# Fitting a nanobody to a bacterial nucleotidyl transferase domain

The starting design is a 121-residue nanobody that sits against a helical stretch and nearby loops of its target, a bacterial polymerase nucleotidyl transferase domain-containing protein.

Target sequence: MIDLNKIKSILIQLKPELLLKYPIASIGLFGSVVRDDFNTNSDIDIIVDFNGNIGIEFVTLAEELEQKLNRKVDLVSRGGIKQKYFNVIEPEIIYV

Starting nanobody: QVQLQESGGGLVQAGGSLRLSCAASGTIVSIDAMGWYRQAPGKEREFVAAITSDGSINYADSVKGRFTISRDNAKNTVYLQMNSLKPEDTAVYYCAVRARLRGEPNPKVYWGQGTQVTVSS

Folding the sequences together gives this model.
Amino acid sequence: MIDLNKIKSILIQLKPELLLKYPIASIGLFGSVVRDDFNTNSDIDIIVDFNGNIGIEFVTLAEELEQKLNRKVDLVSRGGIKQKYFNVIEPEIIYV
Amino acid sequence: QVQLQESGGGLVQAGGSLRLSCAASGTIVSIDAMGWYRQAPGKEREFVAAITSDGSINYADSVKGRFTISRDNAKNTVYLQMNSLKPEDTAVYYCAVRARLRGEPNPKVYWGQGTQVTVSS
């Protein structure tokens, strides 16, 4: 079973390439993967803050992460969510 | 603005080595990532290696164990040591630098002009 430490390790290794491909300001894990209720059927929830315009690259980034993590990824843009939702998840985010 | 000076390319026999360099200069406030891409004739540009300012490194699977990326922060320079070269490594190699410039709020990626690497069999 893939766990939080393995997922973090993979993201840390990917980060140098991702920074050269996408206008990423930060990338973090949240949701069940950082809590007690992660299981074999859970998606990996990833939040990204972008410091430039992103279009189709958002879909491309999600697909790349799914391929590298060998697991479904639910990718969330920090700028695309409401502040109330961010306030709820912020305390659990583990940034890489 | 930003200039990237690439050097170190050339012709080498298979099994040989080359060291690429890329020096960044200009109105740079900070550099948070540097790396190399390559493009062979008729193919898409592909990732080779990258290094962040904190020293994290990633390589494409095709070059792991043969290529080593490093940087000199004092000179804003990134290097690619290429060992055990193969004919399939033949390509134009491009330096890429993620930098924030004076007067700009966000970093951007800047590209070099490319340096030819040719590996003969």

All structures and binding effects here are computed, and none is measured. Residues are numbered sequentially along each chain, without an antibody numbering scheme.

The binder's CDR2 lies over target P16, while its framework residue F47 meets target E17. Binder A33, Y37, A96 and V109 gather around target L20. In CDR3, R98 hydrogen-bonds to the target backbone, and binder N106 and P107 rest against target N51. Each candidate is compared with the parent sequence, the best design up to that point.

## CDR2 and the CDR3 arginine

What does the mutation N58→P do in CDR2?

Result: The candidate ranks far worse and is dropped. Binder N58 lies against target Q13 and P16 and hydrogen-bonds to target E17. With proline, no reliable binding arrangement emerges, so poor accommodation of its rigid ring is only a possible explanation.

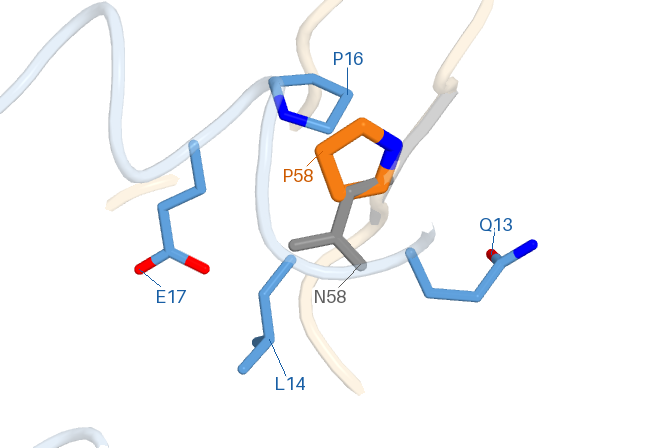
N58→P is overlaid on the parent pose near target Q13, P16 and E17, with the old side chain gray, the new one orange and target residues blue. These views use one predicted model apiece and draw its polar contacts as dashes; a bond that most other predictions lack is treated as absent in the text.

How does R98→K, which keeps the positive charge in CDR3, compare?

Result: Predicted binding is weaker, so arginine stays. Both side chains hydrogen-bond to the backbone of target L19 and I24, but lysine loses the bond to target Y22. Arginine's broad guanidinium group probably bridges backbone oxygens better than lysine's amine can.

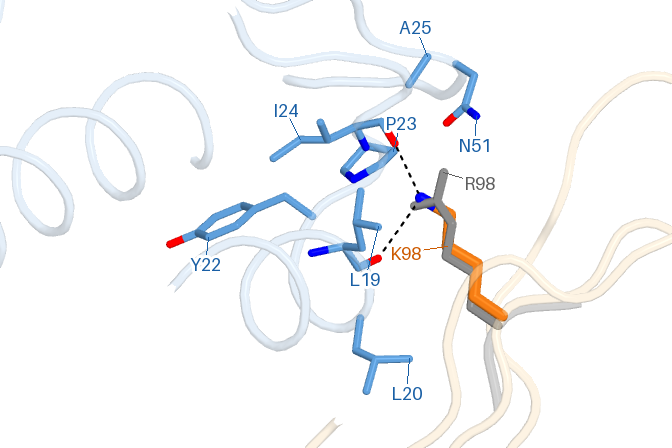
R98→K is shown beside target L19, Y22 and I24.

What follows from S56→R in CDR2?

Result: The ranking is about the same, and the parent sequence stands. Serine only grazes target I12 and P16. Arginine rests against I12 but brings its positive charge near target K15, so repulsion may cancel the added packing.

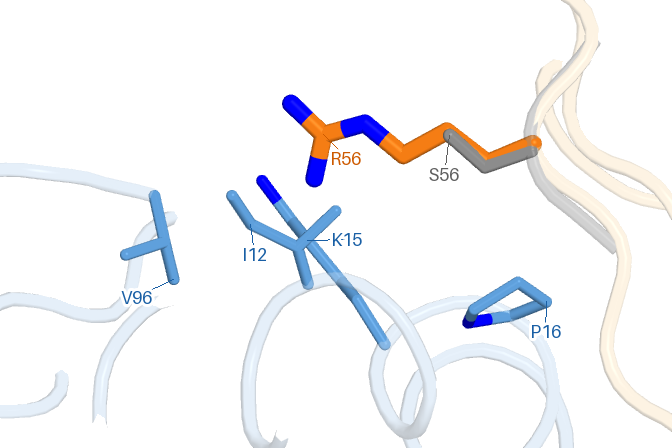
S56→R is shown with target I12, K15 and P16.

What happens when A50→M in CDR2 accompanies R98→L in CDR3?

Result: The predicted effect is strongly negative, and neither mutation is kept. In the parent sequence, A50 touches target P16 and R98 bonds to the target backbone; the candidate has no dependable placement. Leucine's side chain cannot make those bonds, and methionine may crowd the helix, but their effects cannot be separated.

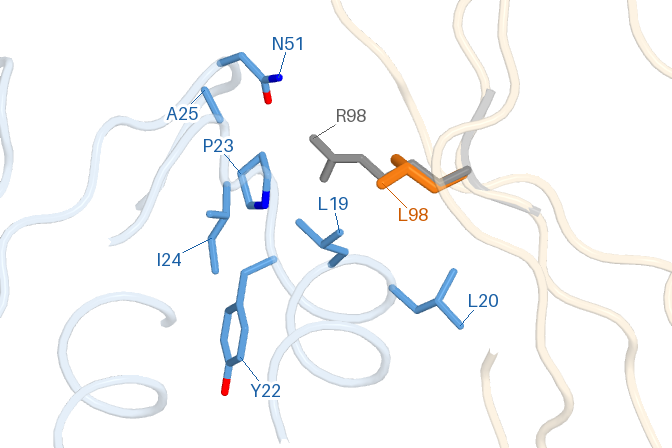
R98→L is overlaid on the parent pose near target L19, Y22 and I24.

What if N58→G removes that CDR2 side chain altogether?

Result: This candidate ranks better and becomes the parent sequence. Glycine gives up the bond to target E17 and only brushes target Q13 and P16. Elsewhere, binder D32 gains a hydrogen bond to target N51, binder T52 meets target L19, and binder R98 bonds to the backbone of target L20. In exchange, R98 loses its packing on L19 and its bond to target I24, and binder N106 loses its bond to N51. Glycine may therefore let the whole interface settle differently.

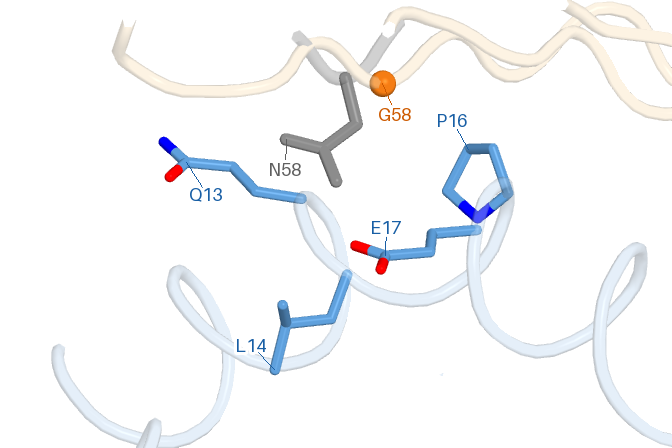
N58→G is shown beside target Q13, P16 and E17.

## CDR2 along the target helix

How does CDR2 respond to A50→R together with S56→Y?

Result: The pair ranks far worse and is discarded. Binder A50 now sits against target P16 and L20, while binder S56 skims P16. The candidate cannot be placed with confidence. A long, charged arginine plausibly fits badly on that nonpolar patch, though tyrosine could also contribute.

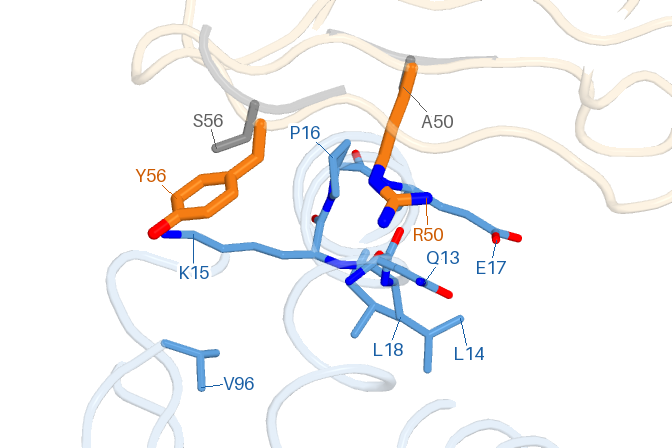
A50→R and S56→Y are overlaid on the parent pose near target K15, P16 and E17.

What does an aromatic ring do at position 58, through G58→Y?

Result: Predicted binding is much weaker, and glycine remains. It makes only light contact with target Q13 and P16, yet replacing it with tyrosine leaves no trustworthy pose. There may be too little room for a ring.

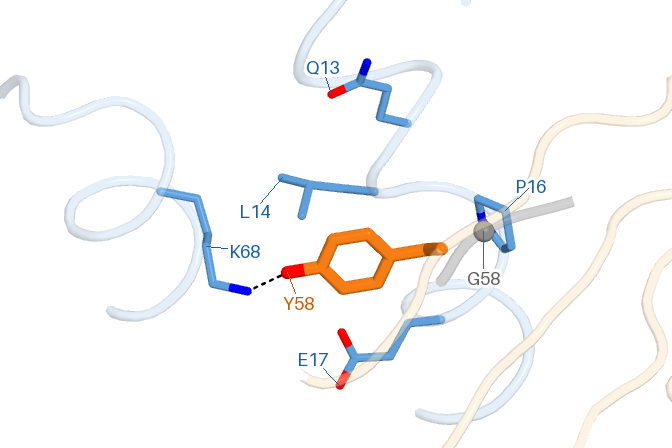
G58→Y is shown with target Q13, P16 and E17.

And what of I57→P, one residue earlier?

Result: The predicted effect is positive, and P57 joins the parent sequence. Isoleucine grazes target P16, proline grazes both Q13 and P16, and binder T52 loses its contact with target L19. These contacts do not explain the gain. Proline might hold the backbone in a suitable shape.

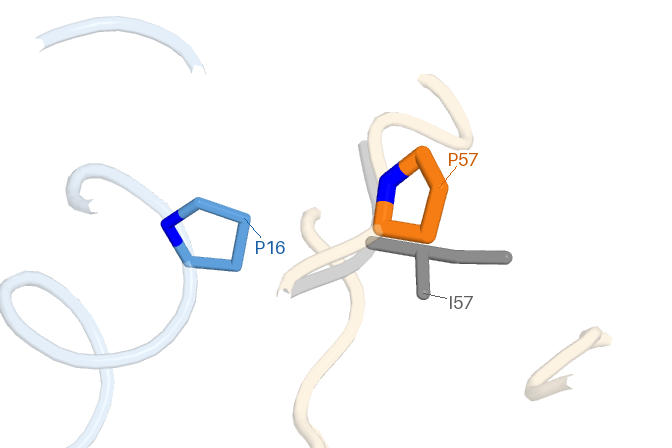
I57→P is shown next to target P16.

## The target loop and the leucine patch

What does N106→Y change in CDR3?

Result: The predicted effect is neutral, so asparagine stays. It touches target G52, whereas tyrosine touches both N51 and G52. Covering more of this target loop appears to add little.

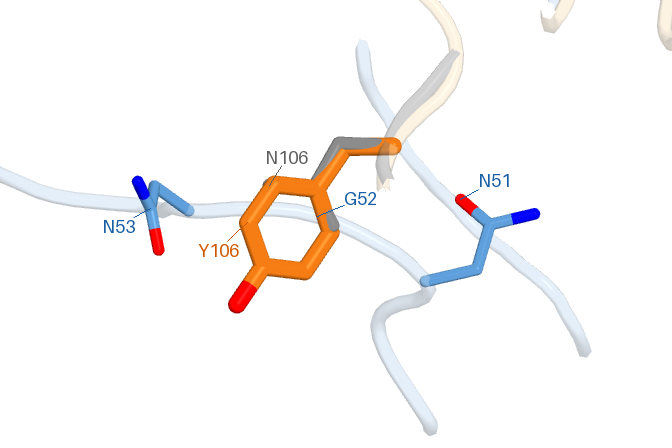
N106→Y is shown with target N51, G52 and N53.

How does A96→E fare at the base of CDR3?

Result: It ranks worse and is set aside. Alanine and glutamate both contact target L20. The likely cost is chemical, since a carboxylate beside leucine may lose access to water without gaining a polar partner.

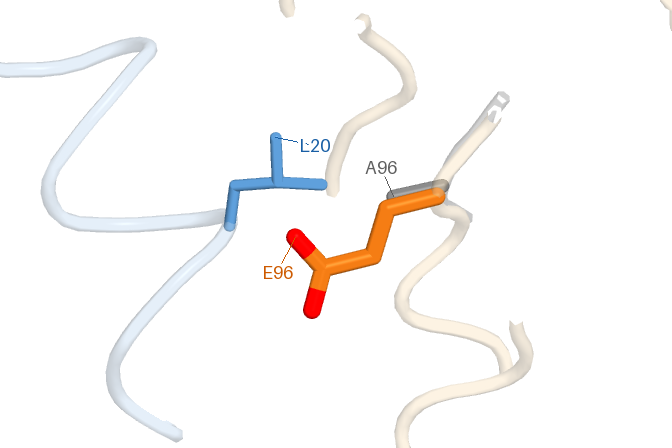
A96→E is shown against target L20.

What comes of pairing A33→P in CDR1 with S56→L in CDR2?

Result: Predicted binding is stronger, and both mutations enter the parent sequence. Proline keeps alanine's contacts with target L19 and L20. Where serine only skims target P16, leucine lies against target I12, K15 and P16, although binder D32 loses its bond to target N51. Leucine offers nonpolar packing without the charge that arginine brings to this position. That could explain the gain, but neither mutation is tested alone.

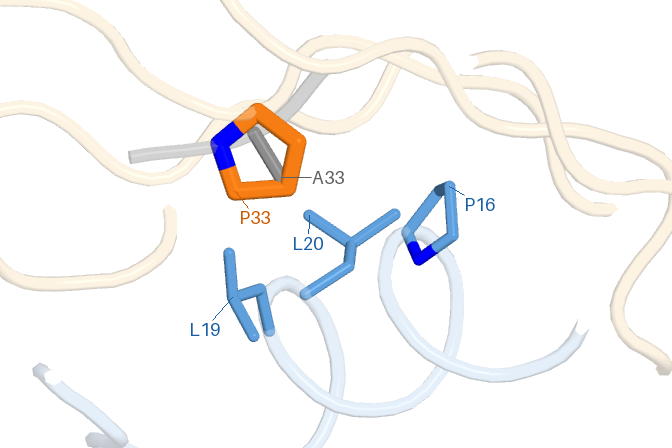
A33→P is shown with target P16, L19 and L20.

Where does N106→T in CDR3 leave the design?

Result: It ranks about level, and the parent sequence is unchanged. Asparagine by now contacts target N51 and G52, and threonine does the same. As with tyrosine, the position seems tolerant.

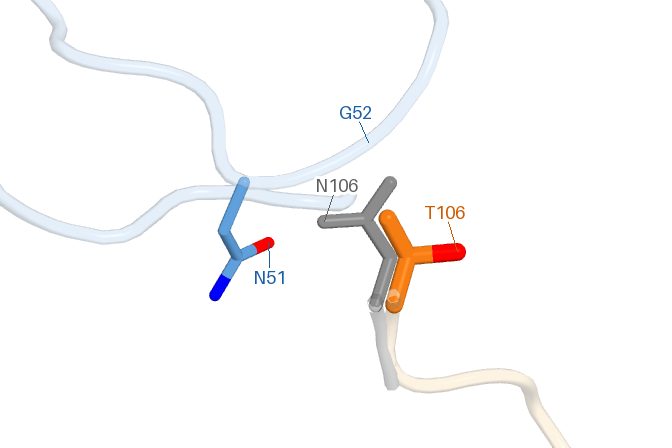
N106→T is shown beside target N51 and G52.

## The helix face and the backbone beyond it

What is the effect of G58→L in CDR2?

Result: The candidate ranks far worse, so glycine is retained. Its light touch on target Q13 and P16 gives way to a complex with no reliable arrangement. Proline, tyrosine and leucine all fare badly here, and glycine outranks asparagine, which suggests tight space or a need for backbone freedom.

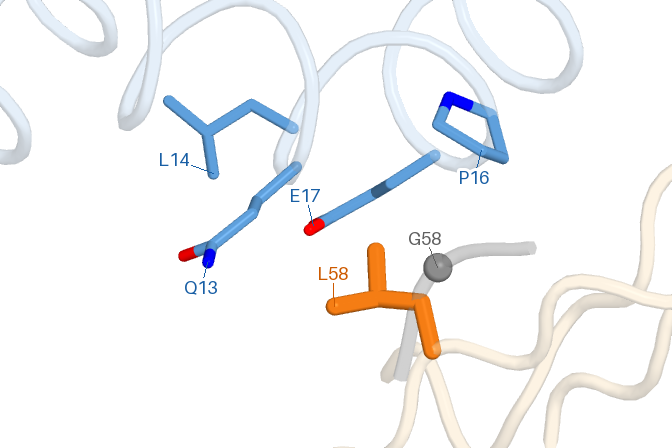
G58→L is shown with target Q13, P16 and E17.

How does the base of CDR3 take A96→W?

Result: Predicted binding is far weaker, and alanine stays. It fits against target L20, whereas the tryptophan candidate finds no convincing pose. Taken with glutamate, this suggests that the site has room only for something small.

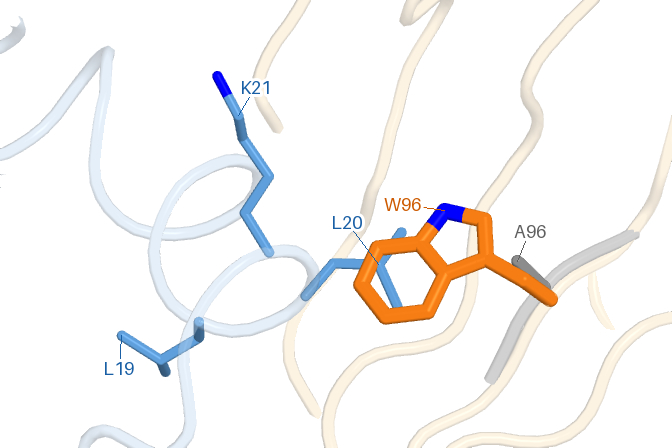
A96→W is overlaid on the parent pose near target L19, L20 and K21.

What do R98→Q and P107→N do together in CDR3?

Result: Their predicted effect is negative, and both are dropped. Arginine bonds to the backbone of target L19 and L20 and lies against target L20, Y22 and P23. Glutamine bonds to the backbone of L20 and Y22 but packs only against L20. Binder N107 keeps proline's contact with target N51 and adds a hydrogen bond between their backbones. Meanwhile, binder A50 gains contact with L20, and binder N106 trades its contact with N51 for a bond to target N53. Losing arginine's reach may outweigh these gains, though the pair leaves the cause open.

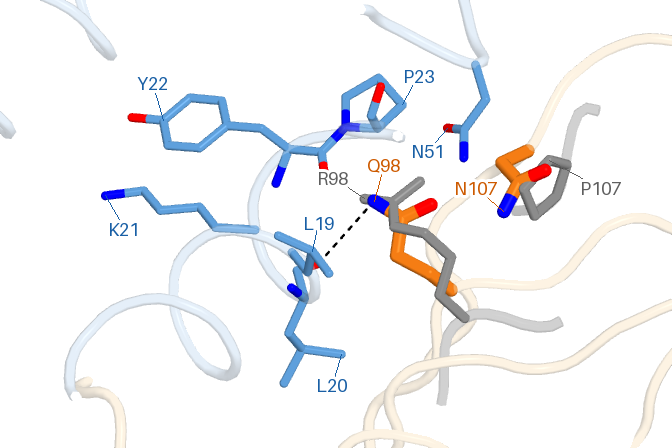
R98→Q and P107→N are shown with target L19, L20, Y22, P23 and N51.

What about a short polar side chain there, with R98→S?

Result: This candidate ranks worse, and arginine is kept. Serine scarcely reaches target L19 and L20, losing the backbone bonds and the contacts with target Y22 and P23. Together with lysine, it suggests that both length and the guanidinium group matter.

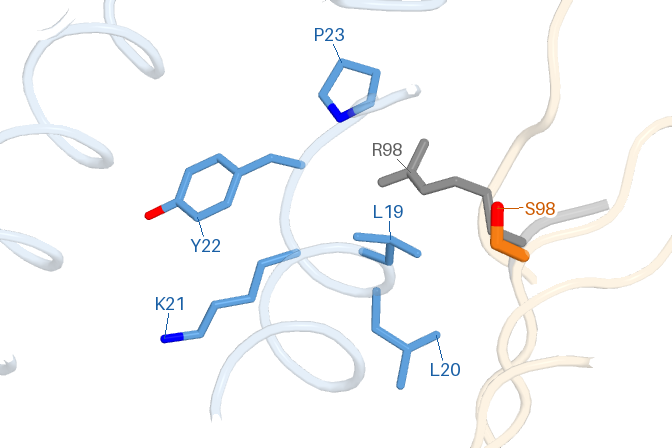
R98→S is shown near target L19, L20, Y22 and P23.

## The whole interface

The best design carries A33→P, S56→L, I57→P and N58→G. It ranks far better than the start, and its interface is predicted with confidence.

Final nanobody: QVQLQESGGGLVQAGGSLRLSCAASGTIVSIDPMGWYRQAPGKEREFVAAITSDGLPGYADSVKGRFTISRDNAKNTVYLQMNSLKPEDTAVYYCAVRARLRGEPNPKVYWGQGTQVTVSS

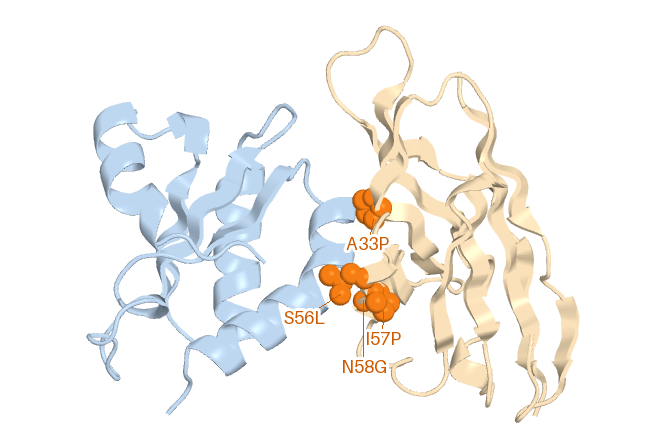
The final complex is shown with the target pale blue, the binder pale orange and side chains that differ from the start as orange spheres.

The predictions favor a close, largely nonpolar fit around target P16, L19 and L20. Binder P33, Y37 and A96 cover the leucine patch, binder A50 and T52 meet P16, and binder F47 rests against target E17. Of these, Y37, F47 and T52 are never varied. In CDR2, the favored pattern is leucine at 56, proline at 57 and glycine at 58, with L56 supported only alongside P33. In CDR3, the predictions favor a small alanine at 96 and an arginine at 98 that reaches the target backbone, while position 106 accepts asparagine, tyrosine or threonine.

They disfavor proline or bulky side chains at binder position 58, charge or bulk at 96, and every tested replacement of R98. Large residues at binder position 50 also look risky, although that evidence comes only from paired mutations.